The target was the sulfur reduction protein DsrE from Nitrososphaerota.

Target sequence: MSASYAYAKVIGNPLVYHLSSDEPWRATVAISDATTQLKLGHNVTLLLSVEGVQIGVKHSHHYLGLDLLTRNVTNFIADGGKVIICEVCLRIAGFNNSDIIDGAVIGRPEILSNLLTNATVIDY

Starting nanobody, numbered sequentially along the chain: QVQLQESGGGLVQAGGSLRLSCKASGISVSRAQMTWYRQAPGKERELVALIAGGRSTYTVDSVKGRFTISRDNVQNTVYLEMNNLKPEDTAVYYCNALDLSTGDDYWGQGTQVTVSS

The predicted pose of the binder on its target:
């Protein structure tokens, strides 16, 4: 029996790439790896928390290419990736919910609980 | 004053379809994270689907491929298209709007969906 077309390209459990830092080397690897797994057919979510929320907002800093990383995250969304951003972390960092990039999701407890059920989490 | 009005619920046989609507006033659905939840008797409220401020959607695995969330910015309305309904989909369905500019969220009154075997 053929697999359903709806899931023909989804490989394995959902992947969650948790990025808690805006340090450019760590952030580059997290986003690059998430993007690669998305292209390989995985269901991939990038979860941004703590300092990592900086990469999920409009007008990211130019320092060490953070604005380029935010552009890569925008492309990740356009390619079918999911981006979820910690709401508490946004507030602590001085951002409003309206500052998030288009297509990103504000993380609430029910959304995070569902996301993490049966997910493989890779933490950066 | 923000109000959300759900409609489109009802009784349907298993395998059937329904389209739920959530009409908003006092808030723009285009600038909100709009979410459908459901709650069956004796169970906790659970996420069904959401549509982010852009075009990104998220749908839980149990309804993926059967339910589709969409938004009409002109009518200021969010839809949940429910196909191939099963008895376990029986619940009150609630619309939630998270205002991205204030962080406040709002709830509709709910609409009952009942799927008979």
């Amino acid at each position: 029996m053929s697999a359903s077309y709806a899931y023909a390209k989804v490989i394995g459990n959902p992947l969650v790439y948790h990025l808690s830092s805006d340090e450019p080397w760590r952030a580059t690897v997290a986003i690059s790896d998430a993007t690669t797994q998305l292209k390989l057919g995985h269901n991939v979510t990038l979860l941004l928390s703590v300092e990592g929320v900086q990469i999920g907002v409009k007008h990211s800093h130019h320092y060490l290419g953070l604005d380029l990383l935010t552009r890569n995250v925008t492309n990740f969304i356009a390619d079918g990736g999911k981006v979820i951003i910690c709401e508490v972390c946004l507030r602590i960092a001085g951002f409003n919910n309206s500052d998030i990039i288009d297509g990103a999701v504000i993380g609430r407890p029910e959304i995070l609980s569902n996301l993490l059920t049966n997910a493989t989490v890779i933490d950066y | 004053q923000v109000q959300l009005q759900e409609s489109g619920g009802g009784l349907v046989q298993a395998g059937g379809s329904l389209r739920l609507s959530c009409k908003a006033s006092g808030i723009s659905v285009s600038r909100a994270q709009m979410t459908w939840y459901r709650q069956a008797p004796g169970k906790e409220r659970e996420l069904v689907a959401l549509i982010a401020g852009g075009r990104s959607t998220y749908t839980v695995d149990s309804v993926k491929g059967r339910f589709t969330i969409s938004r009409d910015n002109v009518q200021n309305t969010v839809y949940l298209e429910m196909n191939n309904l099963k008895p376990e989909d029986t619940a009150v369905y609630y619309c939630n709007a998270l205002d991205l500019s204030t962080g406040d969220d709002y709830w509709g009154q709910g609409t009952q969906v009942t799927v008979s075997s």

All structures and binding effects here are computed estimates that experiments would have to confirm.

The first mutant carried Leu100Ile in CDR3, where the leucine rested against target Asn97 and made a main-chain hydrogen bond with target Ser98. Its predicted association with the target was disfavored relative to the incumbent, at this point the starting nanobody. Isoleucine kept the bond and touched both residues, so the contacts did not explain the loss; branching close to the backbone may have suited this loop poorly.

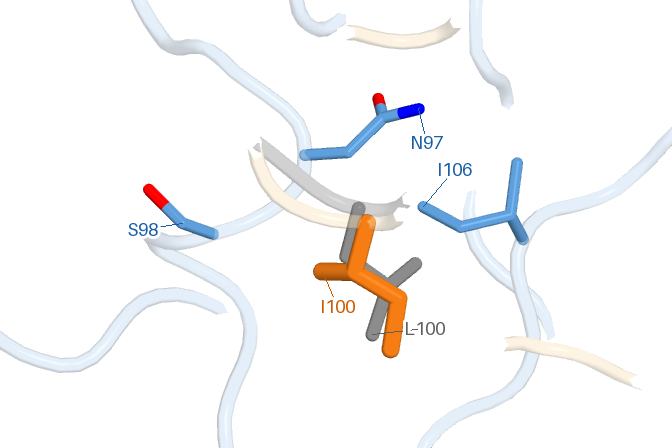
Leu100Ile is shown with the old side chain gray, the new one orange, and target Asn97, Ser98 and Ile106 blue. The close-ups each come from a single predicted structure, whose polar contacts are dashed; the text counts only contacts that most of the models share.

Leu98Gly/Leu100Ile/Asp105Ser repeated that edit and also replaced binder Leu98, which lay against target Ile106 and Arg108, and binder Asp105, which formed a salt bridge with that arginine. Predicted affinity was greatly reduced. The mutant could not be placed reliably on the target. Losing both nonpolar cover and charge pairing around the arginine was a plausible cause, although those effects could not be separated.

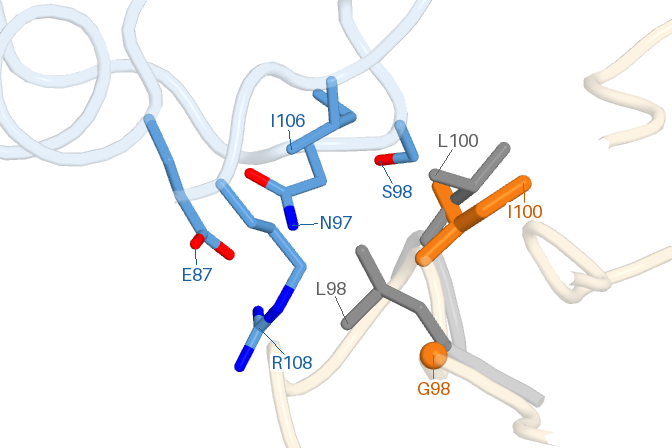
Leu100Ile and Leu98Gly are shown with target Glu87, Asn97, Ser98, Ile106 and Arg108.

In CDR1, Gln33Arg replaced a glutamine that leaned on target Ile106 and hydrogen-bonded to its backbone. On this prediction, the edit would make binding much weaker. No trustworthy binding mode emerged. Arginine was perhaps too long for the site, and would have brought positive charge near target Arg108.

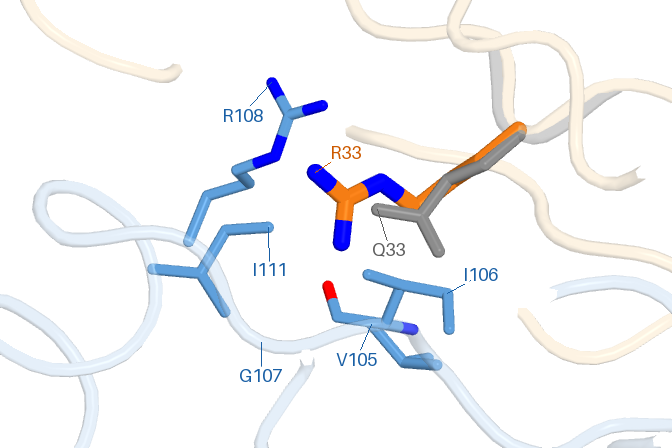
Gln33Arg is overlaid on the earlier pose, beside target Val105, Ile106, Arg108 and Ile111.

Gly103Ala added a methyl group to a CDR3 glycine that only grazed target Glu87, Asn97 and Arg108. The edit likely left complex formation unaffected, and the incumbent stayed. Alanine merely brushed target Glu87, Arg91 and Asn97, suggesting room for a small side chain but little for a methyl to grip.

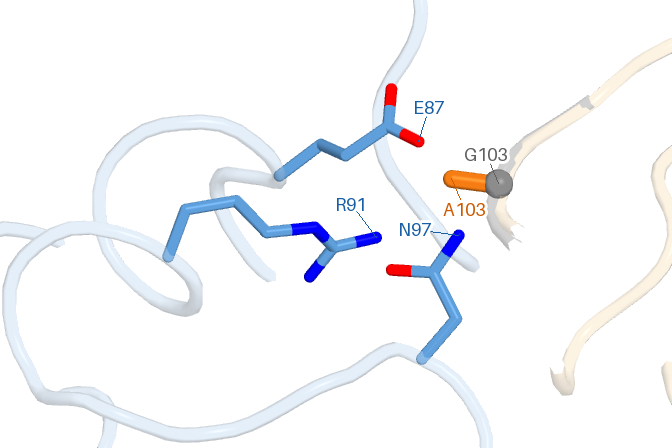
Binder Gly103Ala is shown with target Glu87, Arg91 and Asn97.

Gln33Met/Thr57Ile/Gly103Tyr changed the same glutamine and glycine along with CDR2 Thr57, whose backbone hydrogen-bonded to target Lys82. For this mutant, modelled association was strongly disfavored relative to the incumbent. Its position on the target was uncertain. Methionine could not have reproduced the glutamine's hydrogen bond, a reading consistent with Gln33Arg, but the bulky tyrosine or the isoleucine might equally have been responsible.

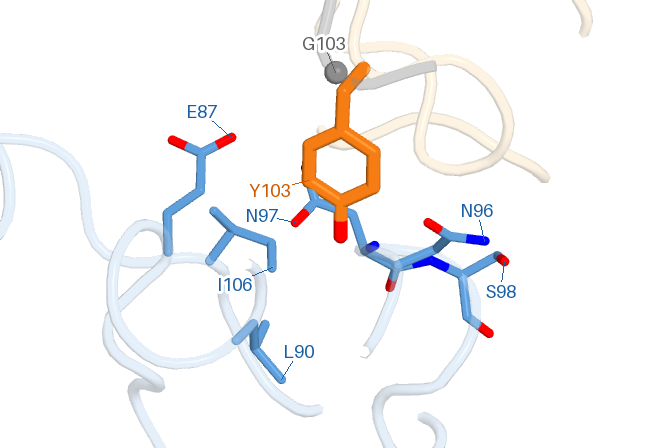
Binder Gly103Tyr is overlaid on the earlier pose, near target Glu87, Leu90, Asn97 and Ile106.

Leu50Ile/Leu98Ala/Leu100Lys altered the CDR2 leucine seated on target Val105 and Ile111, plus the CDR3 leucines against target Ile106, Arg108 and Asn97. Computed affinity fell. Binder Ile50 kept the same partners, and Lys100 made main-chain bonds with target Asn97 and Ser98, but Ala98 lost target Ile106 and scarcely reached Arg108. That lost packing was a reasonable suspect, though it was not tested alone.

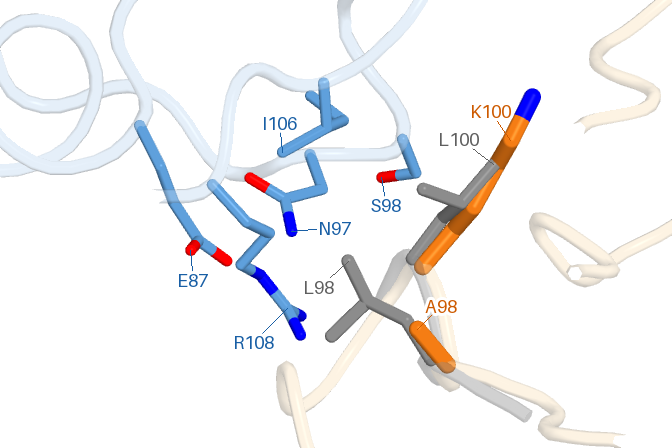
Leu100Lys and Leu98Ala are shown with target Asn97, Ser98, Ile106 and Arg108.

Gly54Asp put a charge on a CDR2 residue that had just skimmed the target's own Gly103. By this prediction, binding would be about the same, and the edit was dropped. The aspartate found no lasting partner, presumably facing solvent. Elsewhere, binder Gln33 met target Val105, and binder Tyr58 met target Lys82, which lost its bond to binder Thr57.

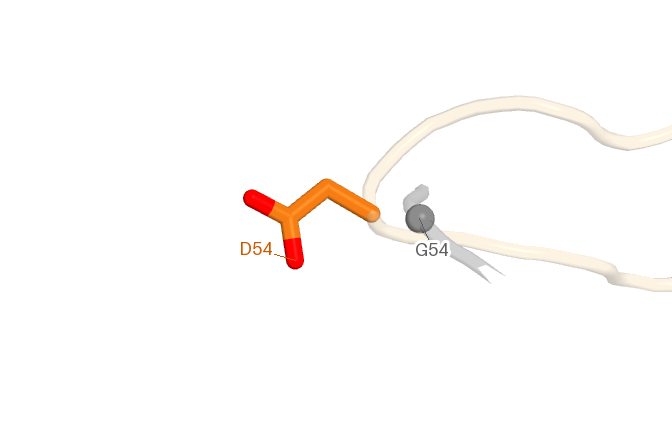
Gly54Asp is shown with the old binder overlaid on the new pose and no target residue near enough to draw.

Ser56Thr/Leu98Trp/Gly103Thr changed a CDR2 serine bonded to the backbone of target Gly103, the leucine on target Ile106 and Arg108, and the loosely engaged CDR3 glycine. Together they likely made little difference to complex formation, so the incumbent stood. Binder Thr56 kept the bond, Trp98 additionally reached target Glu87, and Tyr37 gained a hydrogen bond to target Glu110. However, binder Gln33 stopped packing against target Ile106, and binder Leu100 lost its bond to target Ser98, so gains and losses may have cancelled.

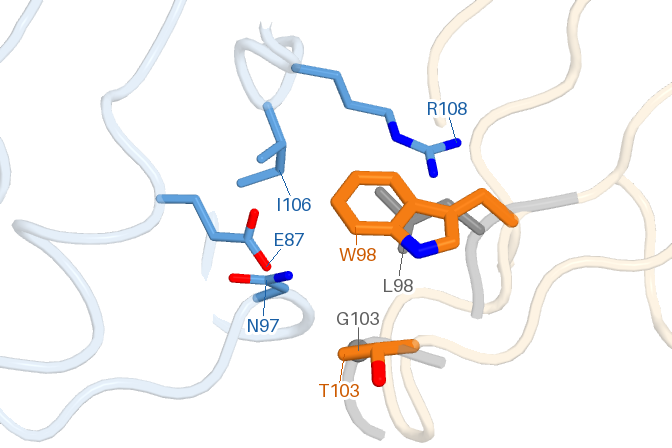
Binder Leu98Trp and Gly103Thr are shown with target Glu87, Asn97, Ile106 and Arg108.

Ser101Asp replaced a CDR3 serine in glancing contact with target Ser98. Predicted association was on par with the incumbent, which was retained. Aspartate touched that residue just as lightly, and its charge apparently found nothing to pair with.

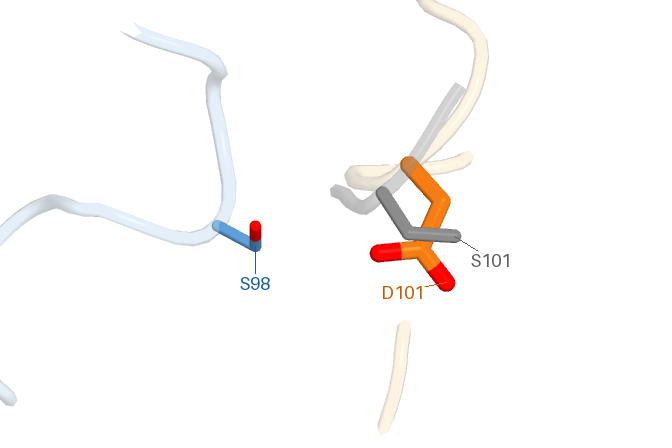
Ser101Asp is shown beside target Ser98.

Tyr58Leu exchanged a CDR2 tyrosine that lay against target Asn114 and hydrogen-bonded to it. Predicted affinity improved, and this mutant became the incumbent. Leucine made only marginal contact with target Ile84, Ile111 and Asn114, so the contacts offered no clear explanation. Possibly a smaller aliphatic group sat more easily beside the isoleucines, and the tyrosine's bond had been worth little in competition with water.

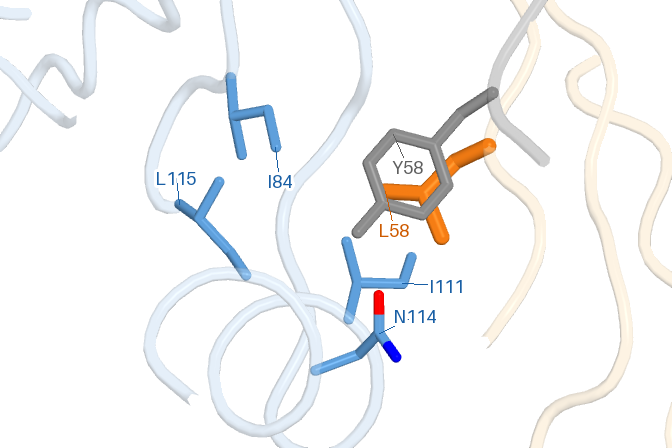
Tyr58Leu is shown with target Ile84, Ile111, Asn114 and Leu115.

On that background, Gly103Ser changed the CDR3 glycine, now at the fringe of target Arg91, Asn97 and Arg108. The prediction was for stronger binding, and the edit was carried forward. Serine formed a hydrogen bond with target Asn97, the probable source of the gain. Alanine had lacked the hydroxyl, while threonine, branched and accompanied by other edits, had not made the bond.

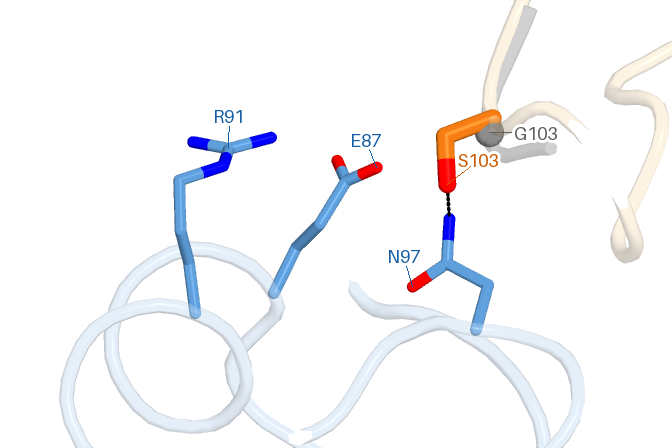
Binder Gly103Ser is shown with target Glu87, Arg91 and Asn97.

Ala32Asn/Ser56Thr/Ser101Glu changed a CDR1 alanine with no stable partner, the serine bonded to target Gly103, and the serine brushing target Ser98. The combination likely favored complex formation, and it became the incumbent. Binder Asn32 remained unengaged and Thr56 preserved the existing bond. Binder Glu101 hydrogen-bonded through its backbone to target Asn96 and, along with binder Leu100, settled against target Ser98. A better-seated CDR3 seemed a plausible reason, but no single edit could be credited.

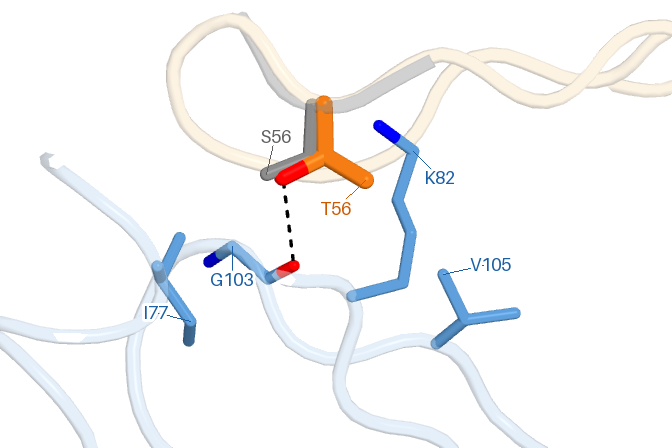
Ser56Thr is shown with target Ile77, Lys82, Gly103 and Val105.

Ala52Asn/Gly53Ser/Glu101Arg replaced that glutamate and two CDR2 residues, the alanine lightly touching target Ala104 and Val105, and the glycine skirting target Asp102 and Gly103. Modelled association was disfavored relative to the incumbent. Binder Asn52 hydrogen-bonded to the backbone of target Gly103 and Ala104, but binder Ser53 held no contact, and Arg101 lost the bond to target Asn96 and only grazed Ser98. Loosening CDR3, or losing the glycine's flexibility, may have outweighed the new bonds.

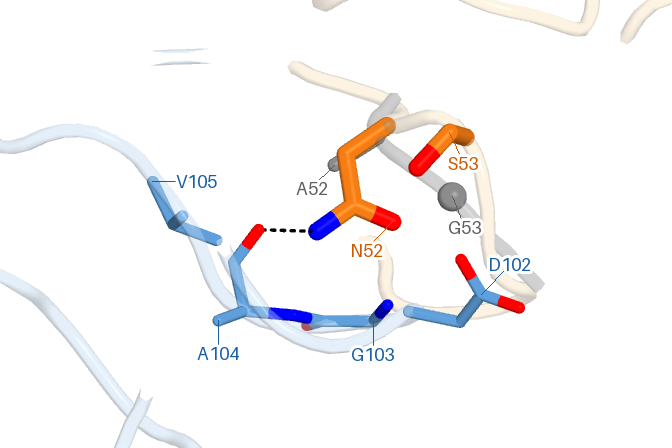
Ala52Asn and Gly53Ser are shown with target Asp102, Gly103, Ala104 and Val105.

Leu50Tyr put an aromatic ring in place of the leucine on target Val105 and Ile111. Expected affinity was essentially unchanged, and leucine stayed. Tyrosine covered the same residues, while binder Thr57 gained a backbone bond to target Lys82 and binder Val60 left target Asn114. This nonpolar patch seemed to accept a larger group without rewarding it.

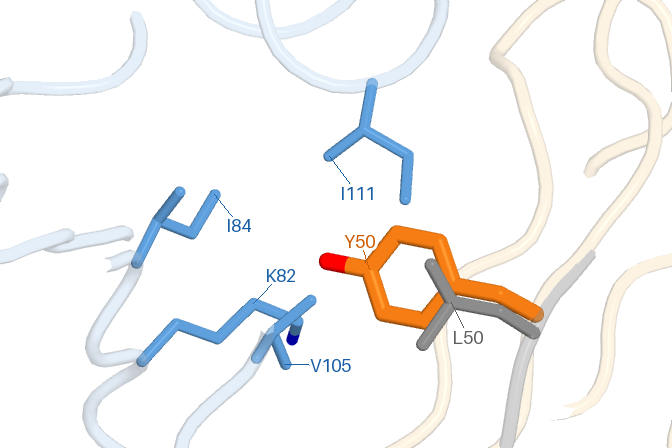
Leu50Tyr is shown with target Lys82, Ile84, Val105 and Ile111.

Leu100Met changed the leucine lying on target Asn97 and Ser98 and bonded to the latter's main chain. On this prediction, binding would be no different, and the edit was not kept. Methionine preserved those contacts and extended to target Ile100 and Ile106, but binder Glu101 let go of target Asn96 and Ser98, probably offsetting the extra packing.

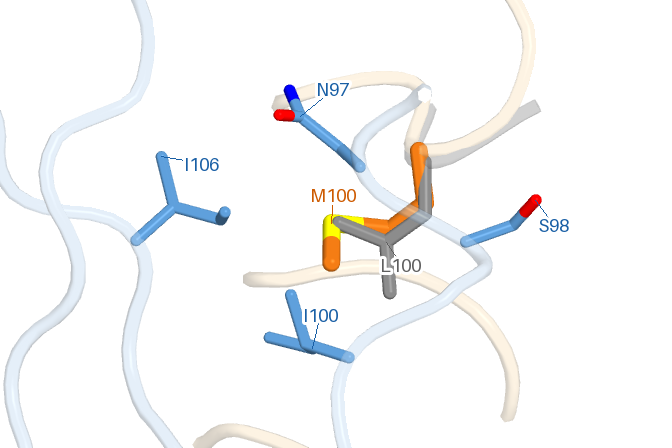
Binder Leu100Met is shown with target Asn97, Ser98, Ile100 and Ile106.

Leu100Glu replaced the same leucine, beside target Asn97 and Ser98, with an acid. The edit likely disfavored complex formation. Glutamate made main-chain bonds with both residues but packed against Ser98 alone, and binder Glu101 again lost its hold. Unlike methionine, it offered no nonpolar packing in return, and the adjacent glutamates may have repelled each other.

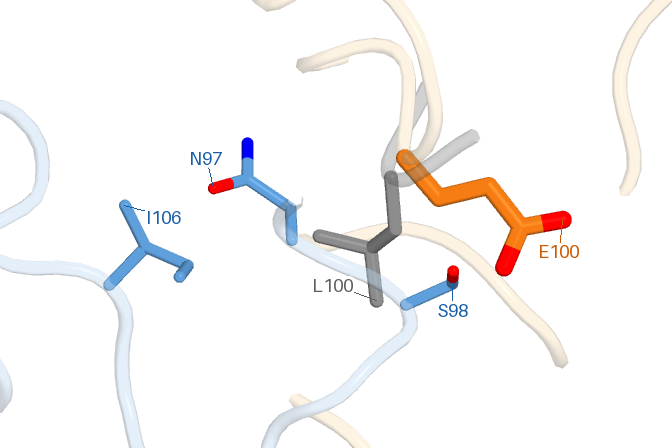
Leu100Glu is shown with target Asn97, Ser98 and Ile106.

The best design overall was Ala32Asn/Ser56Thr/Tyr58Leu/Ser101Glu/Gly103Ser, which had a confidently modelled interface and was predicted to bind far better than the starting nanobody.

Final sequence: QVQLQESGGGLVQAGGSLRLSCKASGISVSRNQMTWYRQAPGKERELVALIAGGRTTLTVDSVKGRFTISRDNVQNTVYLEMNNLKPEDTAVYYCNALDLETSDDYWGQGTQVTVSS

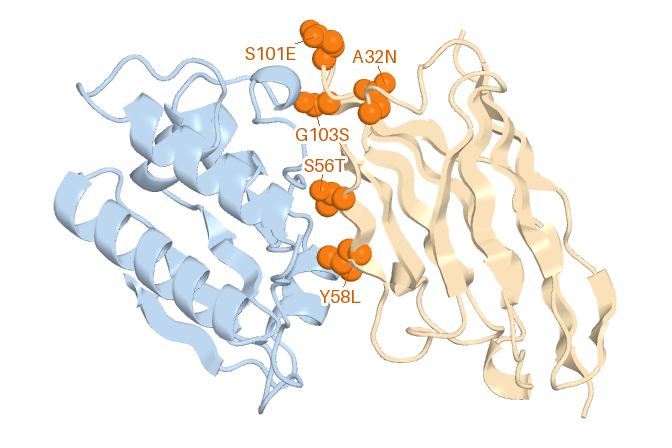
The whole final complex is shown with the target pale blue, the binder pale orange, and side chains differing from the start as orange spheres.

The predictions favored a binder that covered target Val105, Ile106 and Ile111 with substantial nonpolar side chains, here Leu47, Leu50 and Leu98, while framework Tyr37 and Val60 rested on target Glu110 and Asn114. Around that core they favored well-placed polar groups: binder Gln33 for the backbone of target Ile106, serine or threonine at 56 for the backbone of target Gly103, and binder Asp105 opposite target Arg108. The individually supported gains in the binder were leucine at 58 and a small hydroxyl, serine, at 103; glutamate at 101 was favored only as part of a combination. Binder position 100 suited leucine or methionine, with its backbone paired to target Ser98.

The predictions argued against arginine at binder position 33 and isoleucine or glutamate at 100. Less certainly, since the evidence came from combined edits, they also discouraged shrinking Leu98, removing Asp105 or placing arginine at 101. Added contacts were no guarantee of stronger predicted binding, particularly when existing ones slipped away.